# Substitutions in a nanobody against a YCII-related protein

The target was a YCII-related domain-containing protein from Actinomycetes.

Target sequence: MQFIMWSSHSPESEAGTPPSPELMADMAEFMNEVAQAGILVTAGGCPPSSQVVRITSEGGKITHTDGPFTETKELIGGFAIVDVKSMEEAVEWSTRFFKVGGGDGYGYVSPLFTGAGD

Starting nanobody, numbered sequentially: QVQLQESGGGLVQAGGSLRLSCAASGQTSSIDAMGWFRQAPGKEREFVALIRRSDGSTYYADSVQGRFTISRDNAETTVYLQMNSLKPEDTAVYYCAALTGTYYGGFFYRQYWGQGTQVTVSS

Co-folded model of the target and the binder:
């Protein structure tokens, strides 16, 4: 089953602070483990909210708002799509991600349904 | 796409030295860091050393700190691993890695790996 996982930016990431070499190495080891498990479909990241445009549709009216959106907790910092046996497995991988990264933030895990997978 | 080619592996006596090289080609402007990992027989692949592209700052595994030095060429597309005071436990296949793409949200590097080069340290 496919799941989409994503997290918000940490305060450092939202500020544009580059990761330390240690964090890069620790995350690279973790991502290698994810790849070795054969579960990774794809992954990526988004820039800080200052580079994001929000599109709002209300009553048929479309408006655009440029970032930053530092008070918004649901914006994507990083994401992954994984193919695992259950929600519990997906949550476990997401939990390990936060332990490795060590930063404050919110993470989300949702089932993912695609037209190609029907 | 990034391609990596390692070289410099071989057989060496304990206490000896080797220098590994890794040349990156392809979309090298997307590389944010380069480094080395190793895998001994029957063990998991482990981190050795990493150099960040933006400022050349480095990080080492505790097991190699003070003995190994990672460096890069002026074009920042080739990295080197100078391995001094080699021990039998350093025997492994050494893999070059390139971390590419945007590192946002602390989440996901796209990783490219070389084919590996064997280092054997005899007693």
């Amino acid at each position: 089953m496919q799941f989409i996982m994503w997290s918000s930016h940490s305060p450092e990431s939202e500020a544009g602070t580059p990761p330390s070499p240690e964090l890069m190495a620790d995350m690279a080891e973790f991502m290698n483990e994810v790849a070795q498990a054969g579960i990774l479909v794809t992954a990526g990241g988004c820039p800080p909210s200052s580079q994001v445009v929000r599109i709002t549709s209300e009553g048929g009216k479309i408006t655009h708002t440029d970032g930053p959106f530092t008070e918004t907790k649901e914006l994507i910092g990083g994401f992954a799509i994984v193919d695992v046996k259950s929600m519990e497995e997906a949550v476990e991988w997401s939990t390990r991600f936060f332990k490795v990264g060590g930063g404050d933030g919110y993470g989300y895990v949702s089932p993912l349904f695609t037209g190609a997978g029907d | 796409q990034v391609q990596l080619q390692e070289s410099g592996g071989g057989l060496v006596q304990a206490g000896g030295s080797l220098r590994l090289s890794c040349a990156a080609s392809g979309q090298t402007s997307s590389i944010d860091a380069m480094g080395w990992f190793r895998q001994a027989p029957g063990k998991e692949r482990e981190f050795v050393a990493l150099i960040r592209r933006s400022d050349g700052s480095t990080y080492y595994a505790d097991s190699v700190q003070g003995r190994f030095t990672i460096s890069r060429d002026n074009a920042e597309t080739t990295v080197y691993l100078q391995m001094n005071s080699l021990k039998p436990e350093d025997t492994a296949v050494y893999y070059c890695a390139a971390l590419t793409g945007t590192y946002y949200g602390g989440f996901f590097y796209r990783q490219y790996w070389g084919q590996g080069t064997q280092v054997t340290v005899s007693s």

Every structure and every verdict on binding here came from computation, not experiment.

## T58M/F107L

We began with binder T58 in CDR2, which grazed target P21, and F107 in CDR3, which lay against target strand residue G78. Replacing both was predicted to be neutral, so the starting design remained the incumbent. Methionine still only grazed P21, while leucine met target F97 instead, apparently trading one nonpolar contact for another.

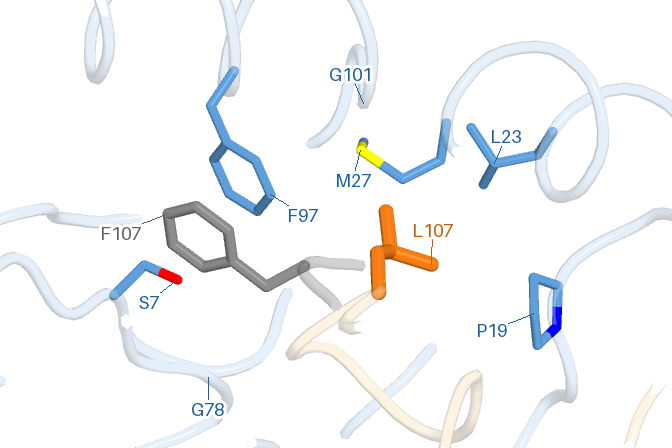
F107L near target G78 and F97, with the old side chain gray, the new one orange and target residues blue. The close-ups each come from a single predicted structure, whose polar contacts are dashed; only those that persist from model to model count as bonds in the text.

## A33S

In CDR1, binder A33 rested against M24 on a target helix. The predicted effect of serine was negative, and the incumbent stayed. The variant could not be placed reliably on the target; perhaps a hydroxyl was unwelcome beside a nonpolar methionine.

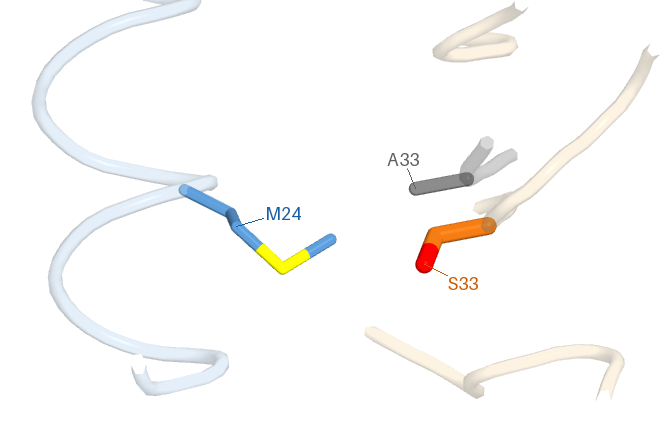
A33S beside target M24.

## G106P/F108Y/Y109I

Within CDR3, G106 brushed target F97, F108 sat among target M31, A43, F79 and A80, and Y109 touched target M24. The modelled interface improved, and this variant became the incumbent.

Binder P106 now met target M27 and F97, I109 met M27, and Y108 moved to G44. The unchanged binder F107 gained target M5, F30 and A80, although binder G105 lost its backbone hydrogen bond to target S13. Proline may have stiffened the loop in a shape that suited this hydrophobic surface, but the three substitutions shared the credit.

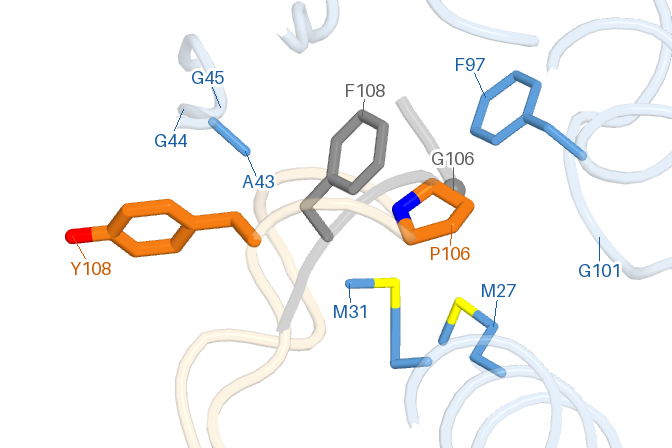
F108Y and G106P near target M27, M31, G44 and F97.

## R52Y/T58G/Y103E

Binder R52 in CDR2 hydrogen-bonded to the backbone of target P19 and lay along P21 and M24. T58 grazed target P21, and Y103 in CDR3 covered target P18 and P19. Together the substitutions were predicted to be strongly deleterious, and none was kept.

No dependable binding pose emerged. Tyrosine probably could not reproduce arginine's reach to the backbone, though placing glutamate against prolines or loosening CDR2 with glycine could also have mattered.

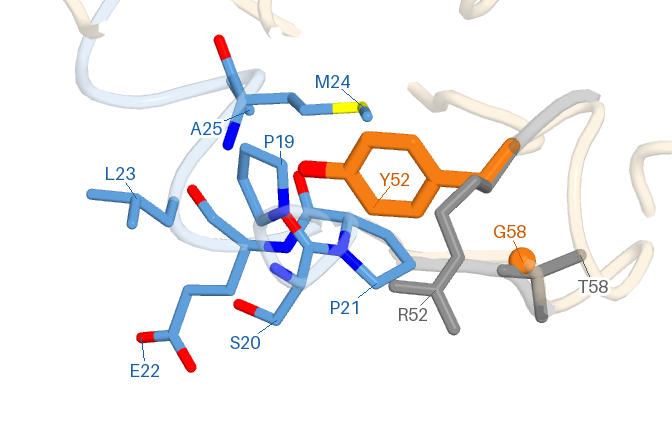
R52Y and T58G, overlaid on the earlier pose, near target P19, P21 and M24.

## T102H/I109N

Two CDR3 residues leaned on the target's helical methionines, T102 on M24 and I109 on M27. With histidine and asparagine, the modelled interface deteriorated, leaving the incumbent in place.

Neither new residue held a consistent contact, and binder P106 and F107 lost target M27 and F30, respectively. More polar side chains plausibly suited this greasy surface poorly.

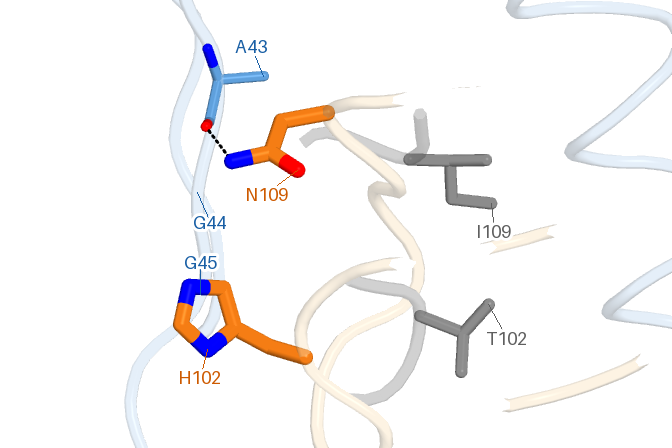
I109N and T102H, with the old binder overlaid on the new pose, and target A43, G44 and G45.

## R110K/Q111V

Late in CDR3, R110 had no stable partner, whereas Q111 touched target A28 and hydrogen-bonded to its backbone and to N32. This pair was predicted to be neutral and was not carried forward.

Lysine likewise found no partner. Valine kept the A28 contact without the hydrogen bonds, and binder framework residue F37 gained target E29. Those bonds therefore looked dispensable, unless other changes offset their loss.

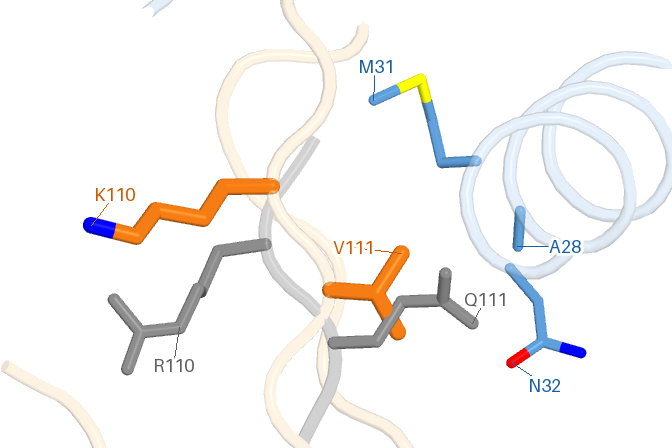
Q111V and R110K with target A28, M31 and N32.

## D32E/Y59M

Binder D32 in CDR1 only skimmed target M24, while Y59 in CDR2 spanned target P21, E22 and A25. The predicted effect was negative, so the incumbent stood.

Glutamate skimmed M24 as before. Methionine kept P21 and E22 but lost A25, and binder Q111 lost its bond to target N32. A broad ring may have covered the start of the helix better, although Y59M was not tested alone.

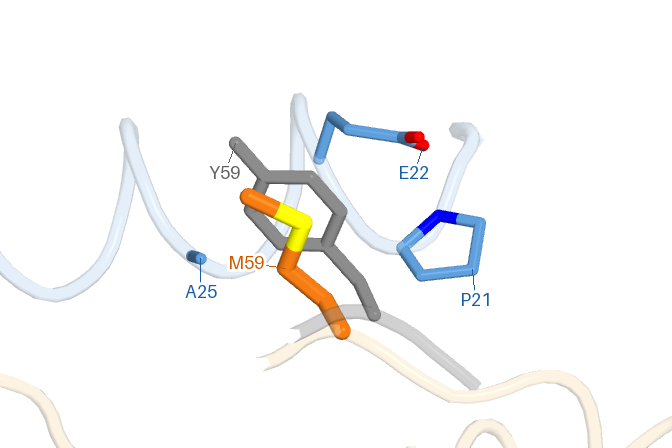
Y59M against target P21, E22 and A25.

## R52I/T102V/Y104S

Here binder R52 held the target P19 backbone, T102 touched target M24, and Y104 lay on target strand residue G45. The modelled interface deteriorated sharply, and the variant was dropped.

Its position on the target was uncertain. Isoleucine has no side-chain hydrogen-bond donor, making the loss of arginine a reasonable suspect, but the two CDR3 substitutions could not be cleared.

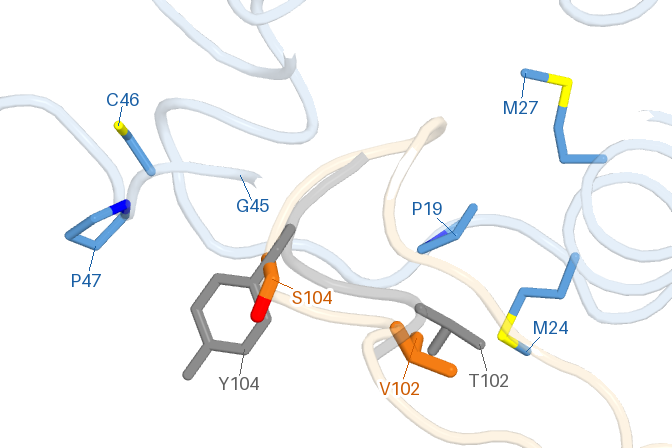
Y104S and T102V near target P19, M24 and G45.

## L50I/F107A

Binder L50 in CDR2 contacted target P21, M24 and A25, and F107 nestled among target M5, F30, M31, A80 and F97. The predicted effect was neither positive nor negative, and the incumbent was retained.

Isoleucine preserved leucine's contacts, as one might expect of an isomer. Alanine kept only F97. The contacts did not explain why so much lost packing cost so little.

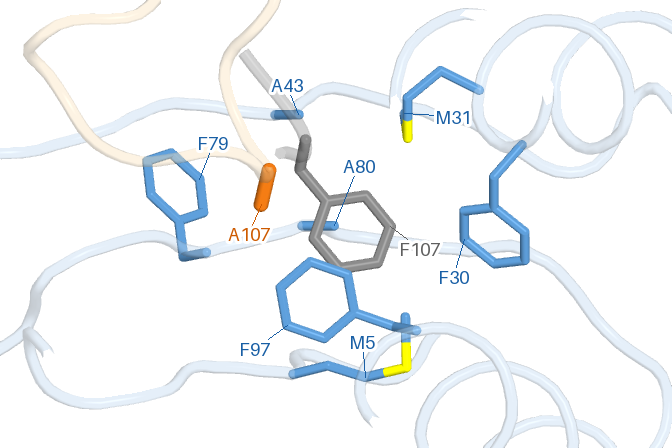
F107A amid target M5, F30, M31, A80 and F97.

## R52K/T102I/Q111D

This variant altered binder R52, bonded to target P19; T102, against target M24; and Q111, bonded to target A28 and N32. The predicted effect was strongly negative, and the incumbent remained.

Again there was no trustworthy pose. Lysine preserved the charge but lacked arginine's flat guanidinium group, so geometry may have mattered. Each replacement of R52 had now fared badly, though always alongside other substitutions.

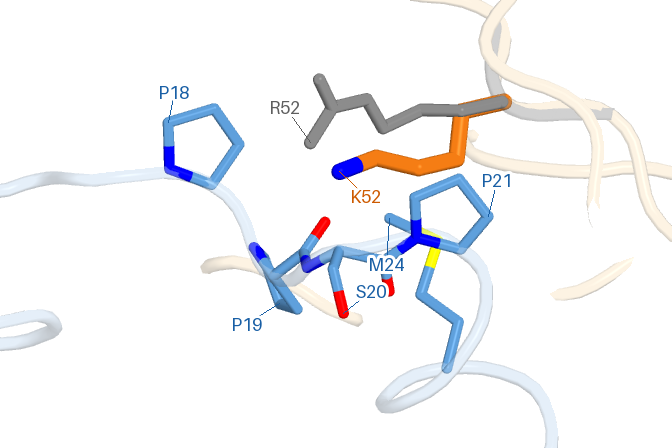
R52K, overlaid on the earlier pose, near target P19, P21 and M24.

## Y103T/Y108T

Of these CDR3 tyrosines, Y103 covered target P18 and P19, and Y108 lay on target G44. Exchanging both for threonine left the modelled interface about as good, and the incumbent unchanged.

Binder T103 had no lasting contact, while T108 still reached G44. Binder P106 gained target M31 and F107 gained A43, possibly compensating. Neither ring seemed essential in this arrangement of the loop.

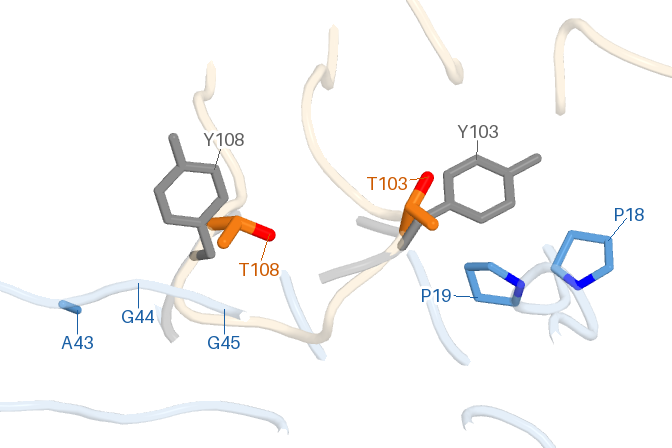
Y108T and Y103T with target P18, P19 and G44.

## Y104G/F107T

Next came binder Y104, on target G45, and F107, in the hydrophobic patch around target F30 and F97. The substitutions were predicted to be beneficial, and the variant took over as incumbent.

Glycine lightly touched target S10, S13, T17 and P19, and threonine met G77. The framework engaged too: binder F37 gained target A28 and N32, and the backbone of binder R45 hydrogen-bonded to N32, while Q111 lost its bond there. Removing two bulky rings may have let CDR3 refold and the framework settle closer, though neither substitution was isolated.

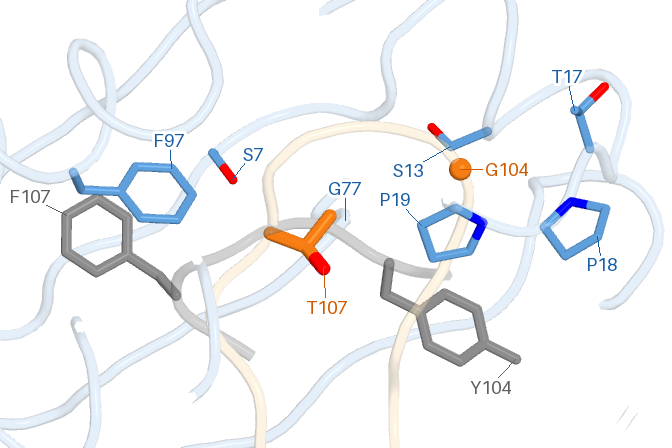
F107T and Y104G, with the old binder overlaid on the new pose, near target S13, T17, P19 and G77.

## Q111V

In this incumbent, binder Q111 touched target A28 and hydrogen-bonded to the backbones of A28 and N32. Valine alone had a positive predicted effect, giving a new incumbent.

It contacted target A28 and M31, and binder Y108 gained target F30, although binder I109 lost M31. A compact hydrophobic side chain apparently suited this stretch of helix. The earlier neutral result with valine had come with a different loop and with R110K attached.

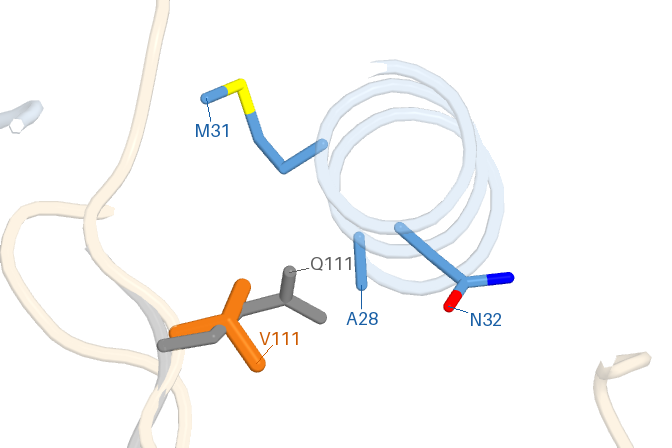
Q111V beside target A28, M31 and N32.

## T58K/G104L

Both binder residues made only glancing contacts, T58 with target P21 and G104 with target S13, P19, L23 and M27. The variant was predicted to be severely deleterious and was set aside.

Lysine found no steady partner. Leucine reached target G45, C46 and P47, but binder F37 and R45 lost their hold on target N32. Tyrosine had been accommodated at 104 earlier, so bulk may have been a problem specifically for the rearranged loop. A contribution from T58K remained possible.

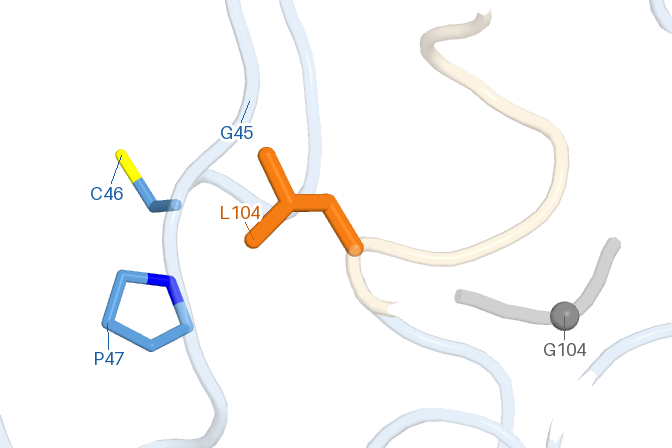
G104L, with the old binder overlaid on the new pose, beside target G45, C46 and P47.

## R110K

Binder R110 by now lay against target strand residue A43. With lysine as the only substitution, the modelled interface deteriorated, and arginine stayed.

Lysine did not maintain that contact, and the framework again lost its packing and hydrogen bonds with target N32. The longer arginine may have braced this pose, a role it apparently lacked when it had no partner.

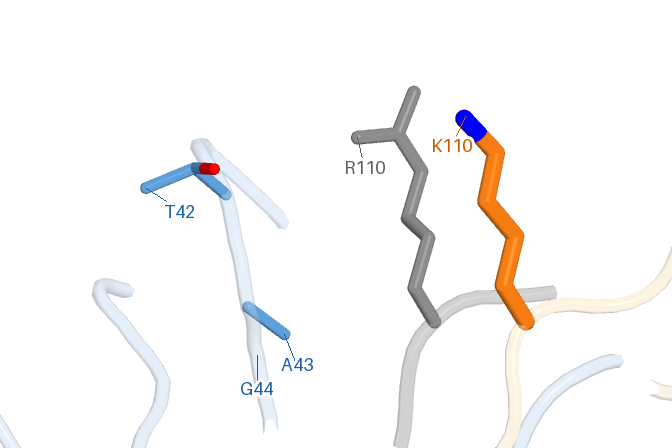
R110K near target T42, A43 and G44.

## T102A/Y103F

Binder T102 lightly touched target P19, M24 and M27. Y103 now lay over target H9 and G45 through P48, with backbone hydrogen bonds to H9 and S13. The predicted effect was positive, and the variant became the incumbent.

Alanine kept the same light contacts. Phenylalanine retained G45, C46 and P47, without the hydrogen bonds. Both substitutions removed a hydroxyl, which may have lowered the cost of burial, but the contacts alone did not explain the gain.

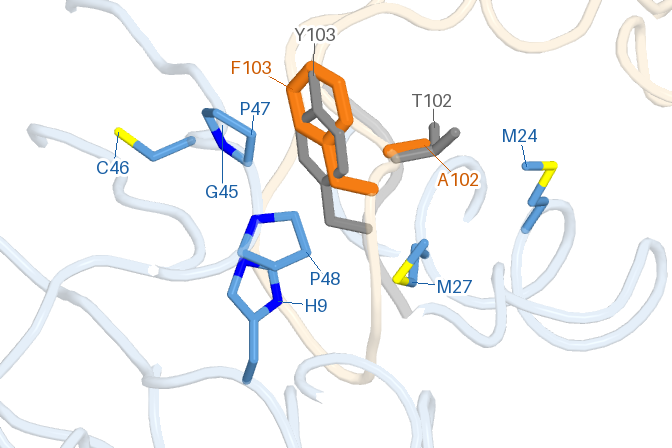
Y103F and T102A near target M24, M27, G45, C46 and P47.

## What the predictions favored

That last incumbent was the best design overall, with a confidently modelled interface and far better predicted binding than the start. It carried T102A/Y103F/Y104G/G106P/F107T/F108Y/Y109I/Q111V, all in CDR3.

Final sequence: QVQLQESGGGLVQAGGSLRLSCAASGQTSSIDAMGWFRQAPGKEREFVALIRRSDGSTYYADSVQGRFTISRDNAETTVYLQMNSLKPEDTAVYYCAALTGAFGGPTYIRVYWGQGTQVTVSS

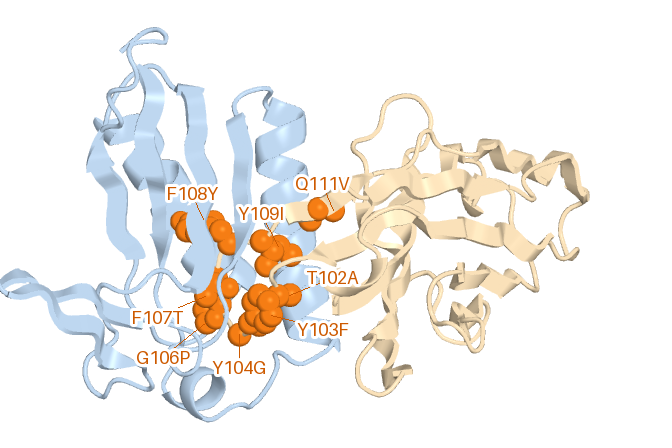
The final complex, with the target pale blue, the binder pale orange and side chains differing from the start as orange spheres.

Along the target helix from P21 to N32, the predictions favored largely nonpolar cover: binder leucine or isoleucine at 50, tyrosine at 59, L99, I109 and V111, backed by framework F37, F47 and W113. Polar anchors sat at either end, with binder R52 bonded to target P19 and binder R45 to target N32.

In CDR3, the favored arrangement put an aromatic at 103 over target G45 to P47, proline at 106 against target F97, and arginine at 110 on target A43. Small residues at 102, 104 and 107 accompanied a binder Y108 that ended up among target M5, W6, F30, M31, F79 and F97, hydrogen-bonded to S94. Most of these preferences were inferred from grouped substitutions.

The predictions argued against serine at binder position 33 and, in the rearranged loop, lysine at 110. Less certainly, they disfavored replacing R52 or Y59, putting more polar residues at 102 and 109 against the target's methionines, and restoring bulk at 104.